The target is an Arc family DNA-binding protein from Agrobacterium.

Target sequence: MTKKPISQPQDKFIVRLPDGLRERIRASAENQNRSMNADIVARLELSFEGQDLSGKVAYLEGMNDALGRTVRAFIDHLTQTPEGREAVLKAILTDEFSAAIPPDEGL

Starting binder: SSEKEESKKFMGEMARELYEQGKELYRLVVILADKVLEEIEESDDEDKEEKKKKVKKIEESADKLFPGQIELYGIIEEIVNQ

Predicted structure:
């Protein structure tokens, strides 16, 4: 599921392939249930995205850092009083945190 | 080369750990925000509604962030498993 520019036709150009590569592309496309053209485009898009794999992983880490700061701020607030400290401990001890796991079965 | 494939595999393993941690952090934000909202509701503070609005906005920011983590992890997995 790719985003396409809506306002332009697709670019075309001719590519010369070394011996054997065409058949490898055909097999790959068949395995993915898509045309050879779609397979080529998908592979090129992933190759360019893969050029910054380290940056993507770092971005995930940054997202976790943001969530972590939020968790810490809430815990710091809640634990300023004995009632808040007890509430946090109770949530831990009753496995309340496990019951709120969001679904991610699409991955 | 085999060195590039090993680096991709390592990055994929790191991404998986980061994604699992992010799921737990998001869940904690939701639960802790709810507990803070309960505390505010039980208080006698005159600015109670303003405080609740700020906490809900923080929770909304986390709700916006988590789908982005899911999408980004999916892209990383696709790259690693080309």
């Amino acid at each position: 599921m790719t985003k396409k520019p809506i306002s332009q036709p697709q670019d075309k150009f001719i590519v010369r392939l070394p011996d054997g590569l065409r058949e490898r592309i055909r097999a790959s496309a068949e395995n993915q249930n898509r045309s050879m053209n779609a397979d080529i485009v998908a592979r090129l898009e992933l190759s360019f995205e893969g050029q910054d794999l380290s940056g993507k992983v770092a971005y995930l880490e940054g997202m976790n850092d943001a969530l972590g700061r939020t968790v810490r701020a809430f815990i710091d607030h809640l634990t300023q009083t004995p009632e808040g400290r007890e509430a946090v401990l109770k949530a831990i001890l009753t496995d309340e945190f496990s019951a709120a796991i969001p679904p991610d079965e699409g991955l | 080369s085999s060195e590039k494939e090993e680096s991709k595999k390592f990055m994929g393993e790191m991404a998986r750990e980061l994604y699992e941690q992010g799921k737990e952090l998001y869940r904690l934000v939701v639960i802790l925000a709810d507990k803070v909202l309960e505390e505010i509701e039980e208080s006698d503070d005159e600015d109670k509604e303003e405080k609740k609005k700020k906490v809900k906005k923080i929770e909304e920011s986390a709700d916006k962030l988590f789908p982005g983590q899911i999408e980004l992890y999916g892209i990383i997995e696709e790259i690693v498993n080309q």

All structures and binding effects here are computed rather than measured, with each outcome reflecting how a prediction rates the interface.

## Mutant 1

With the starting binder as the current lead, what does L18M + I76F + I79K do?

Result: The modelled interface deteriorates. Binder M18 keeps leucine's contacts and adds target V57. In helix 2, however, I76 and I79 had covered the target around L53 and K56, and neither replacement makes steady contact. That loss is the likelier cause, and the starting binder remains the current lead.

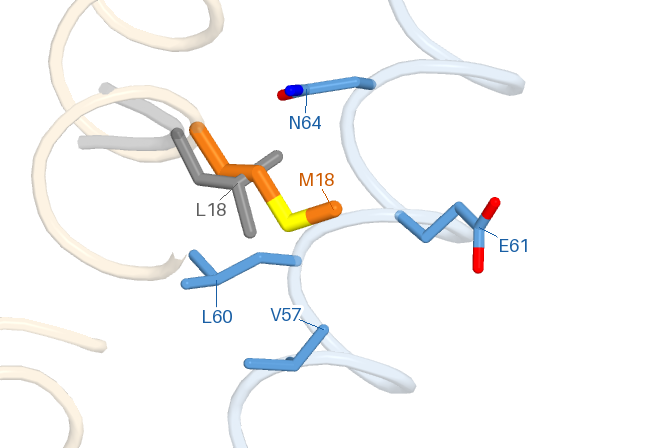
L18M beside target V57, L60, E61 and N64, with the old side chain gray, the new one orange and target residues blue. Here and below, any dashes link polar atoms that lie close in one sampled model; the text follows the consensus of the predictions, so the two can differ.

## Mutant 2

How does L18E + L32I + F66P fare?

Result: It comes out far behind in the prediction and is dropped. The binder cannot be placed reliably, leaving only its old contacts as clues. L18E puts a charge where leucine met target L60 and acidic E61, L32I reshapes a hydrophobic contact, and F66P may disrupt helix 2.

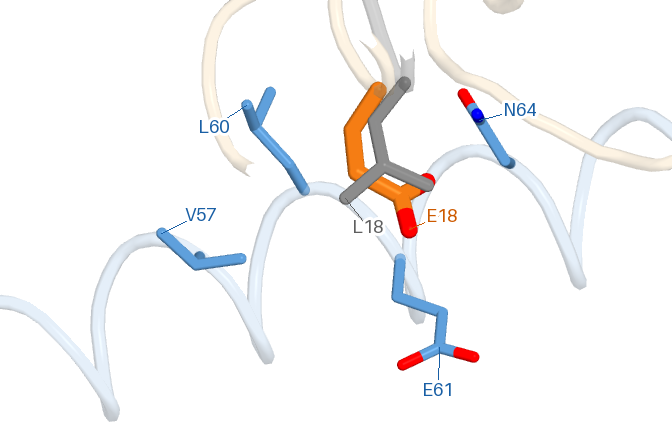
L18E overlaid on the earlier pose, near target V57, L60, E61 and N64.

## Mutant 3

What follows from R27K + V29I + I79K?

Result: The predicted effect is negative, so the current lead stays. Binder R27 lay against target F97, S98, A100 and I101, whereas lysine only grazes F97. Binder I29 adds target L67 and V71, and K79 trades target E49 and G50 for a salt bridge to D52. These gains apparently do not cover the losses.

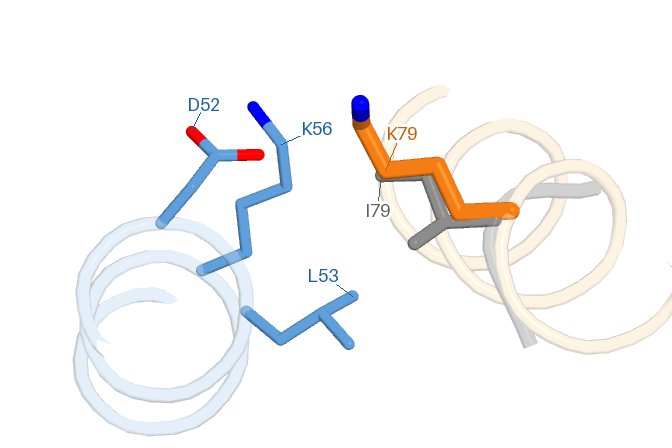
I79K with target D52, L53 and K56.

## Mutant 4

How does the interface respond to L28E + Q69H + I70T + I79V?

Result: The set is computed to be unfavorable and is not kept. The binder sits differently: its position 28 moves from target V71 and F97 to M63, while its position 69 leaves target L60, M63 and N64 for V71 and F74. A glutamate in leucine's hydrophobic site could drive this shift, though no mutation is tested alone.

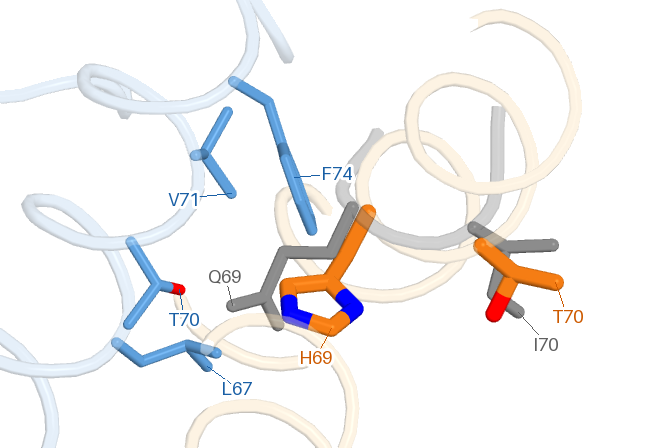
Q69H + I70T with target L67, T70, V71 and F74.

## Mutant 5

What happens with M11G + K23R + L25M + Q82E?

Result: The modelled interface deteriorates sharply, and the current lead stands. No trustworthy arrangement emerges. Binder M11 had rested against target L53, S54 and V57; glycine removes that side chain and may loosen helix 1. The other three positions also touched the target, so they may share the blame.

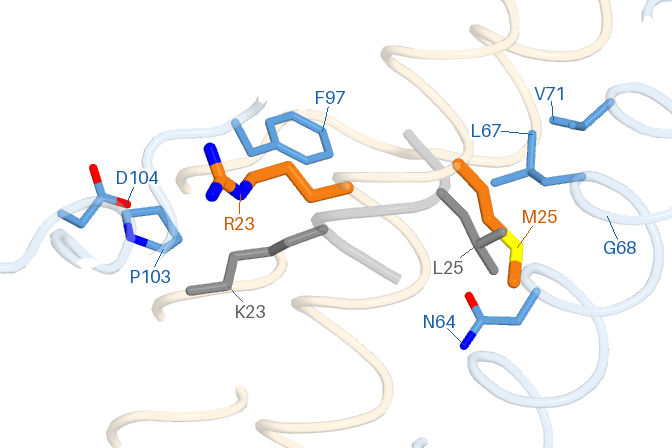
L25M + K23R with target N64, L67, V71, F97 and D104.

## Mutant 6

Where does Y19F + L32R + L65F + L72M land?

Result: It lands far behind in the prediction and is discarded. The binding geometry is uncertain, but L32R is a natural suspect, placing a charge where leucine nestled among target V71, F74 and I75. Y19F also removes the hydroxyl available for hydrogen bonding to target D104.

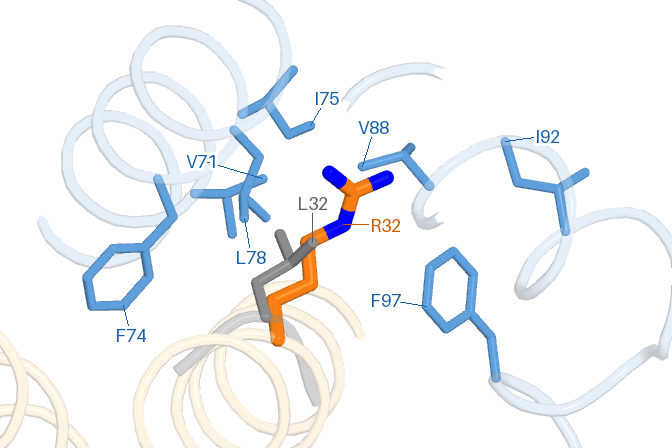
L32R overlaid on the earlier pose, among target V71, F74, I75, L78 and F97.

## Mutant 7

What is the effect of K8F + L32R + K35Y + E39S?

Result: The predicted effect is strongly negative, and nothing carries forward. As with the previous L32R mutant, the binder has no dependable placement, which strengthens the suspicion that this site dislikes charge. Here the binder also gives up the side chains that formed a salt bridge to target E96 and a hydrogen bond to H77.

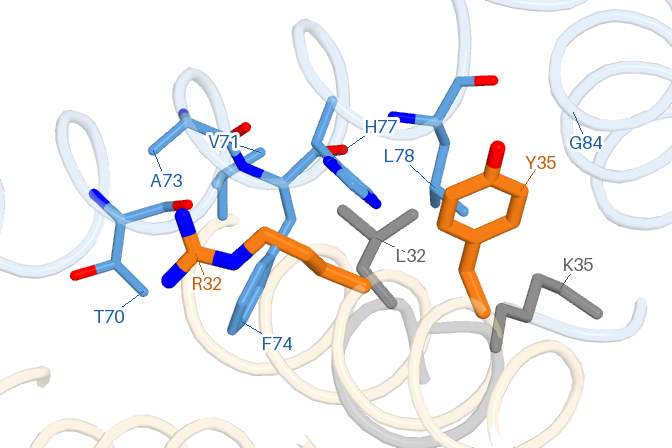
K35Y + L32R overlaid on the earlier pose, near target V71, F74, H77 and L78.

## Mutant 8

How does R27F + V36M + G68I compare with the current lead?

Result: It comes out about level in the prediction and is not adopted. Binder F27 loses arginine's hydrogen bond to the target F97 backbone but lies against I101 and P102. Binder M36 retains valine's partners, and I68 meets target M63. Either the lost bond matters little or added hydrophobic contact compensates.

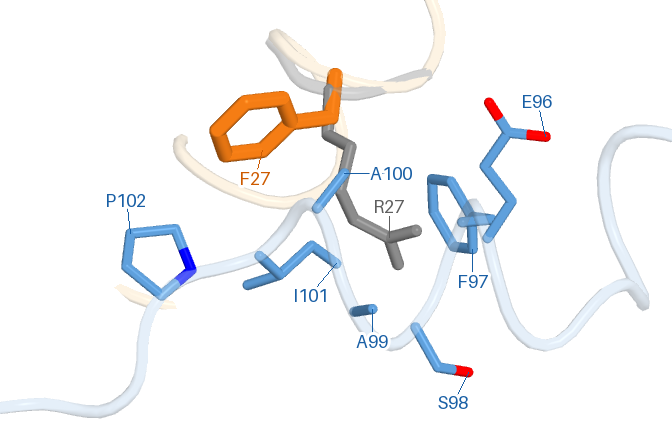
R27F beside the target stretch from E96 to P102.

## Mutant 9

What comes of A15S + L72K + E78P + V80L?

Result: The modelled interface deteriorates, leaving the current lead in place. Binder L72 had fitted against target K56, Y59 and L60; lysine holds none of them steadily, perhaps partly through repulsion by K56. Binder P78 loses target L46 and may distort the end of helix 2.

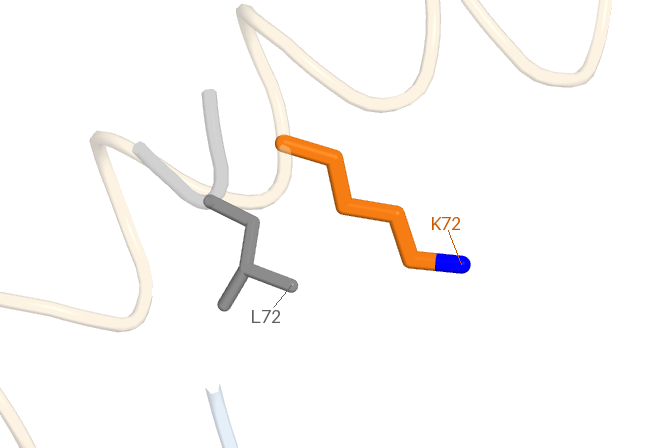
L72K, with no target residue near enough to be drawn.

## Mutant 10

How does E39M + I70Q + I76V turn out?

Result: It is computed to be highly unfavorable and is set aside. The shorter binder V76 keeps target L53 and K56 but no longer reaches V57 or L60. Binder M39 exchanges the hydrogen bond to target H77 for contact with E83 and G84, and unmutated binder R27 loses contacts too. Several losses may be adding up.

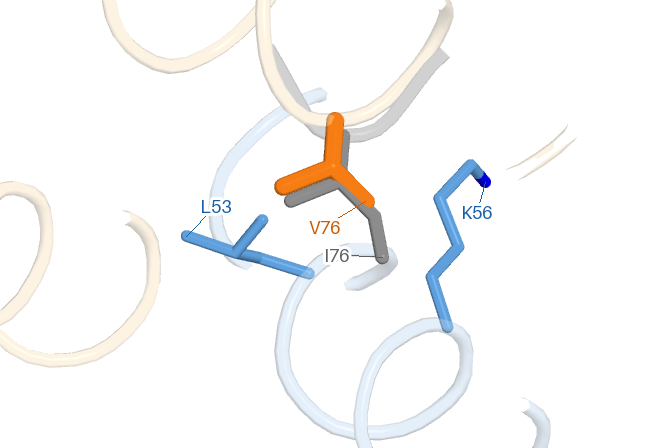
I76V with target L53 and K56.

## Mutant 11

What does K23E + R27K + A62S + I75E bring?

Result: The mutant comes out behind in the prediction and is dropped. Reversing the charge at binder position 23 removes its salt bridge to target D104, and binder K27 has no lasting contact. A new salt bridge from binder E75 to target K56 seems insufficient to compensate.

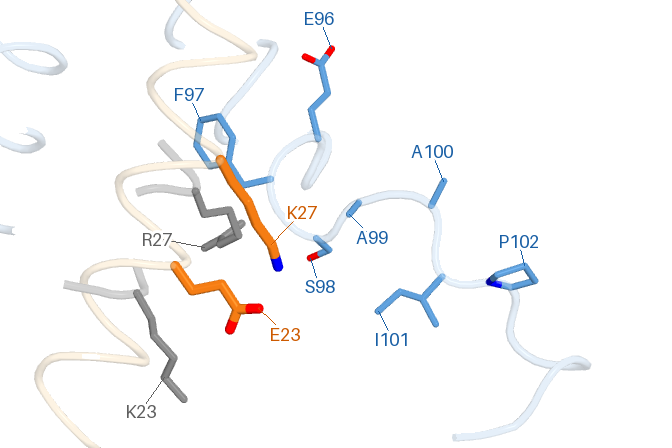
R27K + K23E with target residues E96 to P102.

## Mutant 12

How is M14K + F66L + E78Q rated?

Result: The predicted effect is roughly neutral, and the starting binder is still the current lead. Binder K14 keeps target V57, plausibly through lysine's hydrocarbon stem, and Q78 keeps target L46. Position 66 makes no steady contact with either side chain. Preserved contacts fit the small change in outcome.

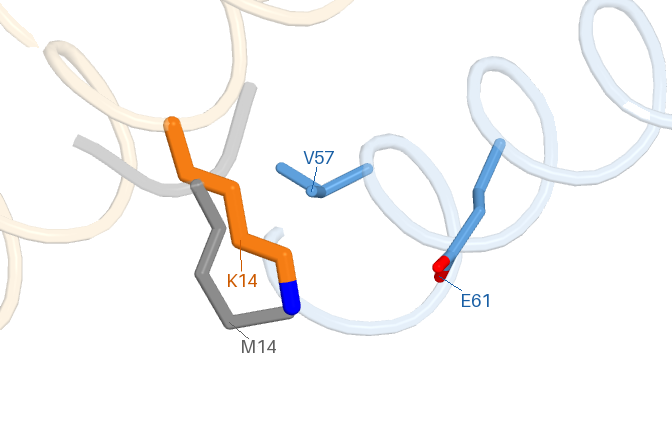
M14K with target V57 and E61.

## Mutant 13

What happens with L18Q + Y19K + Q21T + I79N?

Result: The modelled interface deteriorates greatly, and the set is discarded. Binder Q18 gains a hydrogen bond to target N64 but loses L60. Binder N79 retains only target L53, and K19 loses tyrosine's bond to target D104. Polar amides appear to be poor substitutes for hydrophobic side chains along this stretch.

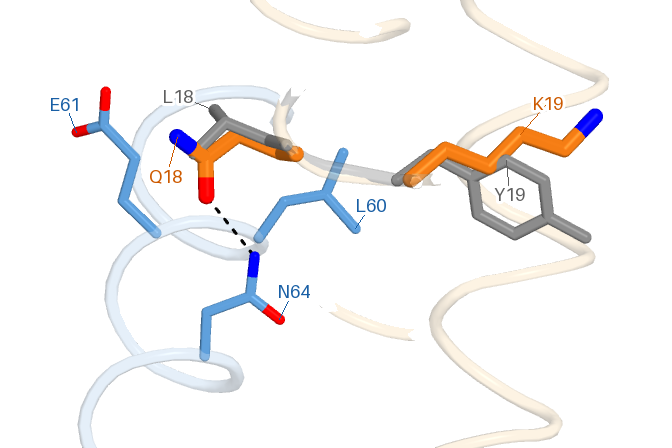
L18Q + Y19K with target L60, E61 and N64.

## Mutant 14

How does K4L + A62N + P67Q fare?

Result: The modelled interface improves, and this mutant becomes the current lead. Binder L4 reaches target L46, a hydrophobic pairing that lysine did not make. Where alanine only brushed target L67, binder N62 settles against L67 and T70 and hydrogen bonds to T70. Binder Q67 has no steady contact, so the first two mutations are the likelier contributors, though their shares are unknown.

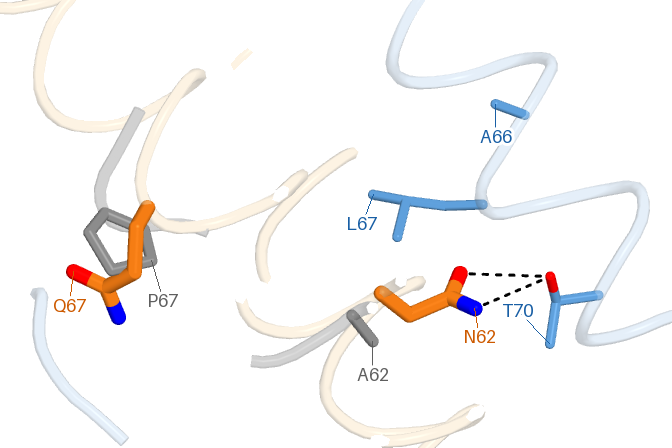
A62N + P67Q with target A66, L67 and T70.

## Mutant 15

What does I58N + Q69W + L72E + I79F do to the current lead?

Result: The predicted effect is strongly negative, so none is kept. Binder N58 largely lets go of target F74, and W69 lacks glutamine's hydrogen bond to target N64. Binder E72 forms a salt bridge with target K56 but loses L60. Both charges tried at position 72 accompany setbacks, suggesting that its hydrophobic contact matters.

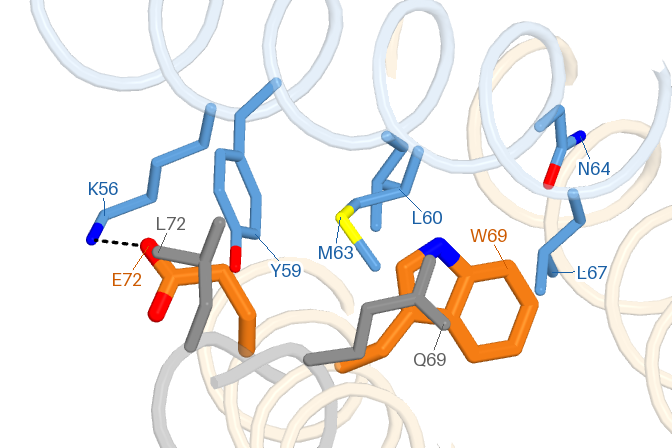
Q69W + L72E with target K56, Y59, L60, M63 and N64.

## Mutant 16

Where does L25I + L28E + I31L + L72I land?

Result: It falls far behind in the prediction, and the current lead holds. The binder is repositioned, with its I72 now against target F74 and F97 and its E28 hydrogen bonded to target Y59. Both mutants containing L28E change pose, which points to the charge more than to the conservative swaps.

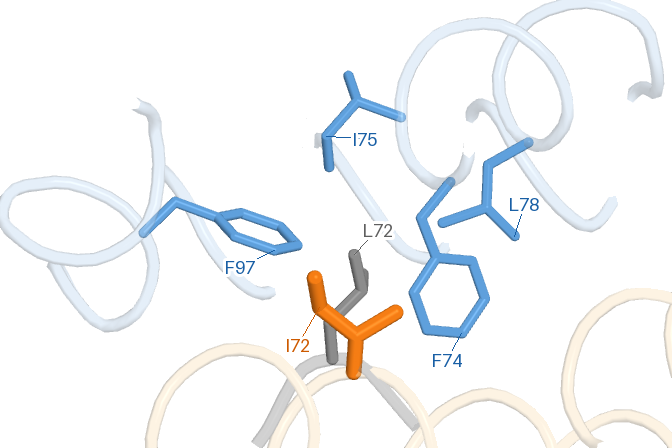
L72I with target F74, I75, L78 and F97.

## Mutant 17

What follows from K8R + M11Y + K35I + V36T?

Result: The set is computed to be favorable and joins the current lead. Binder R8 keeps the salt bridge to target E49 and also lies against that residue, while Y11 covers target L53, S54 and V57 as methionine did. Binder I35 gives up a salt bridge to target E96, keeps L78 and gains A87; T36 retains only target F74. A closer fit at positions 8, 11 or 35 may outweigh the losses, but the contacts do not settle it.

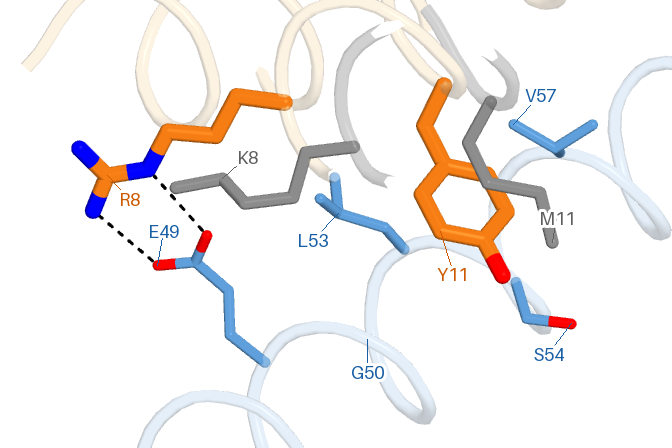
M11Y + K8R with target E49, G50, L53, S54 and V57.

## What the predictions favor

The best design overall is mutant 17, which carries K4L + K8R + M11Y + K35I + V36T + A62N + P67Q relative to the start.

Final binder: SSELEESRKFYGEMARELYEQGKELYRLVVILADITLEEIEESDDEDKEEKKKKVKKIEESNDKLFQGQIELYGIIEEIVNQ

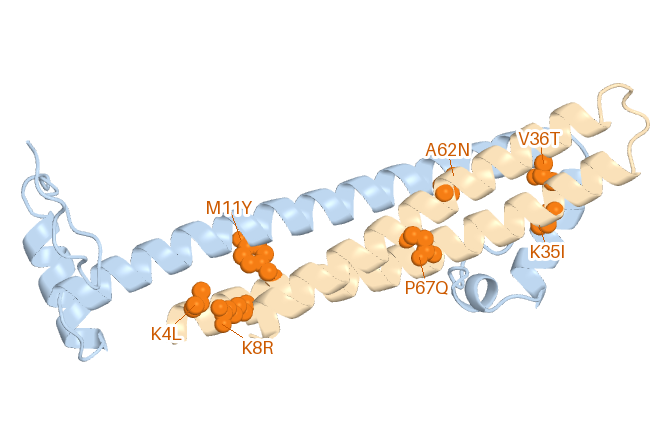
The final complex, with the target pale blue, the binder pale orange and side chains that differ from the start as orange spheres.

The predictions favor two binder helices laying hydrophobic side chains along the target's helical surface from L46 to L78. In helix 1, binder L18 covers target V57 and L60, L28 meets target V71 and F97, and L32 meets target V71, F74 and I75. Position 11 suits a large side chain such as methionine or tyrosine. In helix 2, binder I58 covers target F74, while L72, I76 and I79 line the target from L53 to L60.

Favored designs add to this core with leucine at binder position 4 and isoleucine at 35, and give polar side chains a matching partner: binder R8 with target E49, and binder N62 with target T70.

The predictions argue against charge at binder positions 18, 28, 32 and 72, lysine or asparagine at 79, replacing I76 with valine or phenylalanine, and new prolines or glycines within the helices. A salt bridge gained at the expense of core hydrophobic contact appears to be a poor trade. Because every mutant combines several mutations, these preferences remain inferences.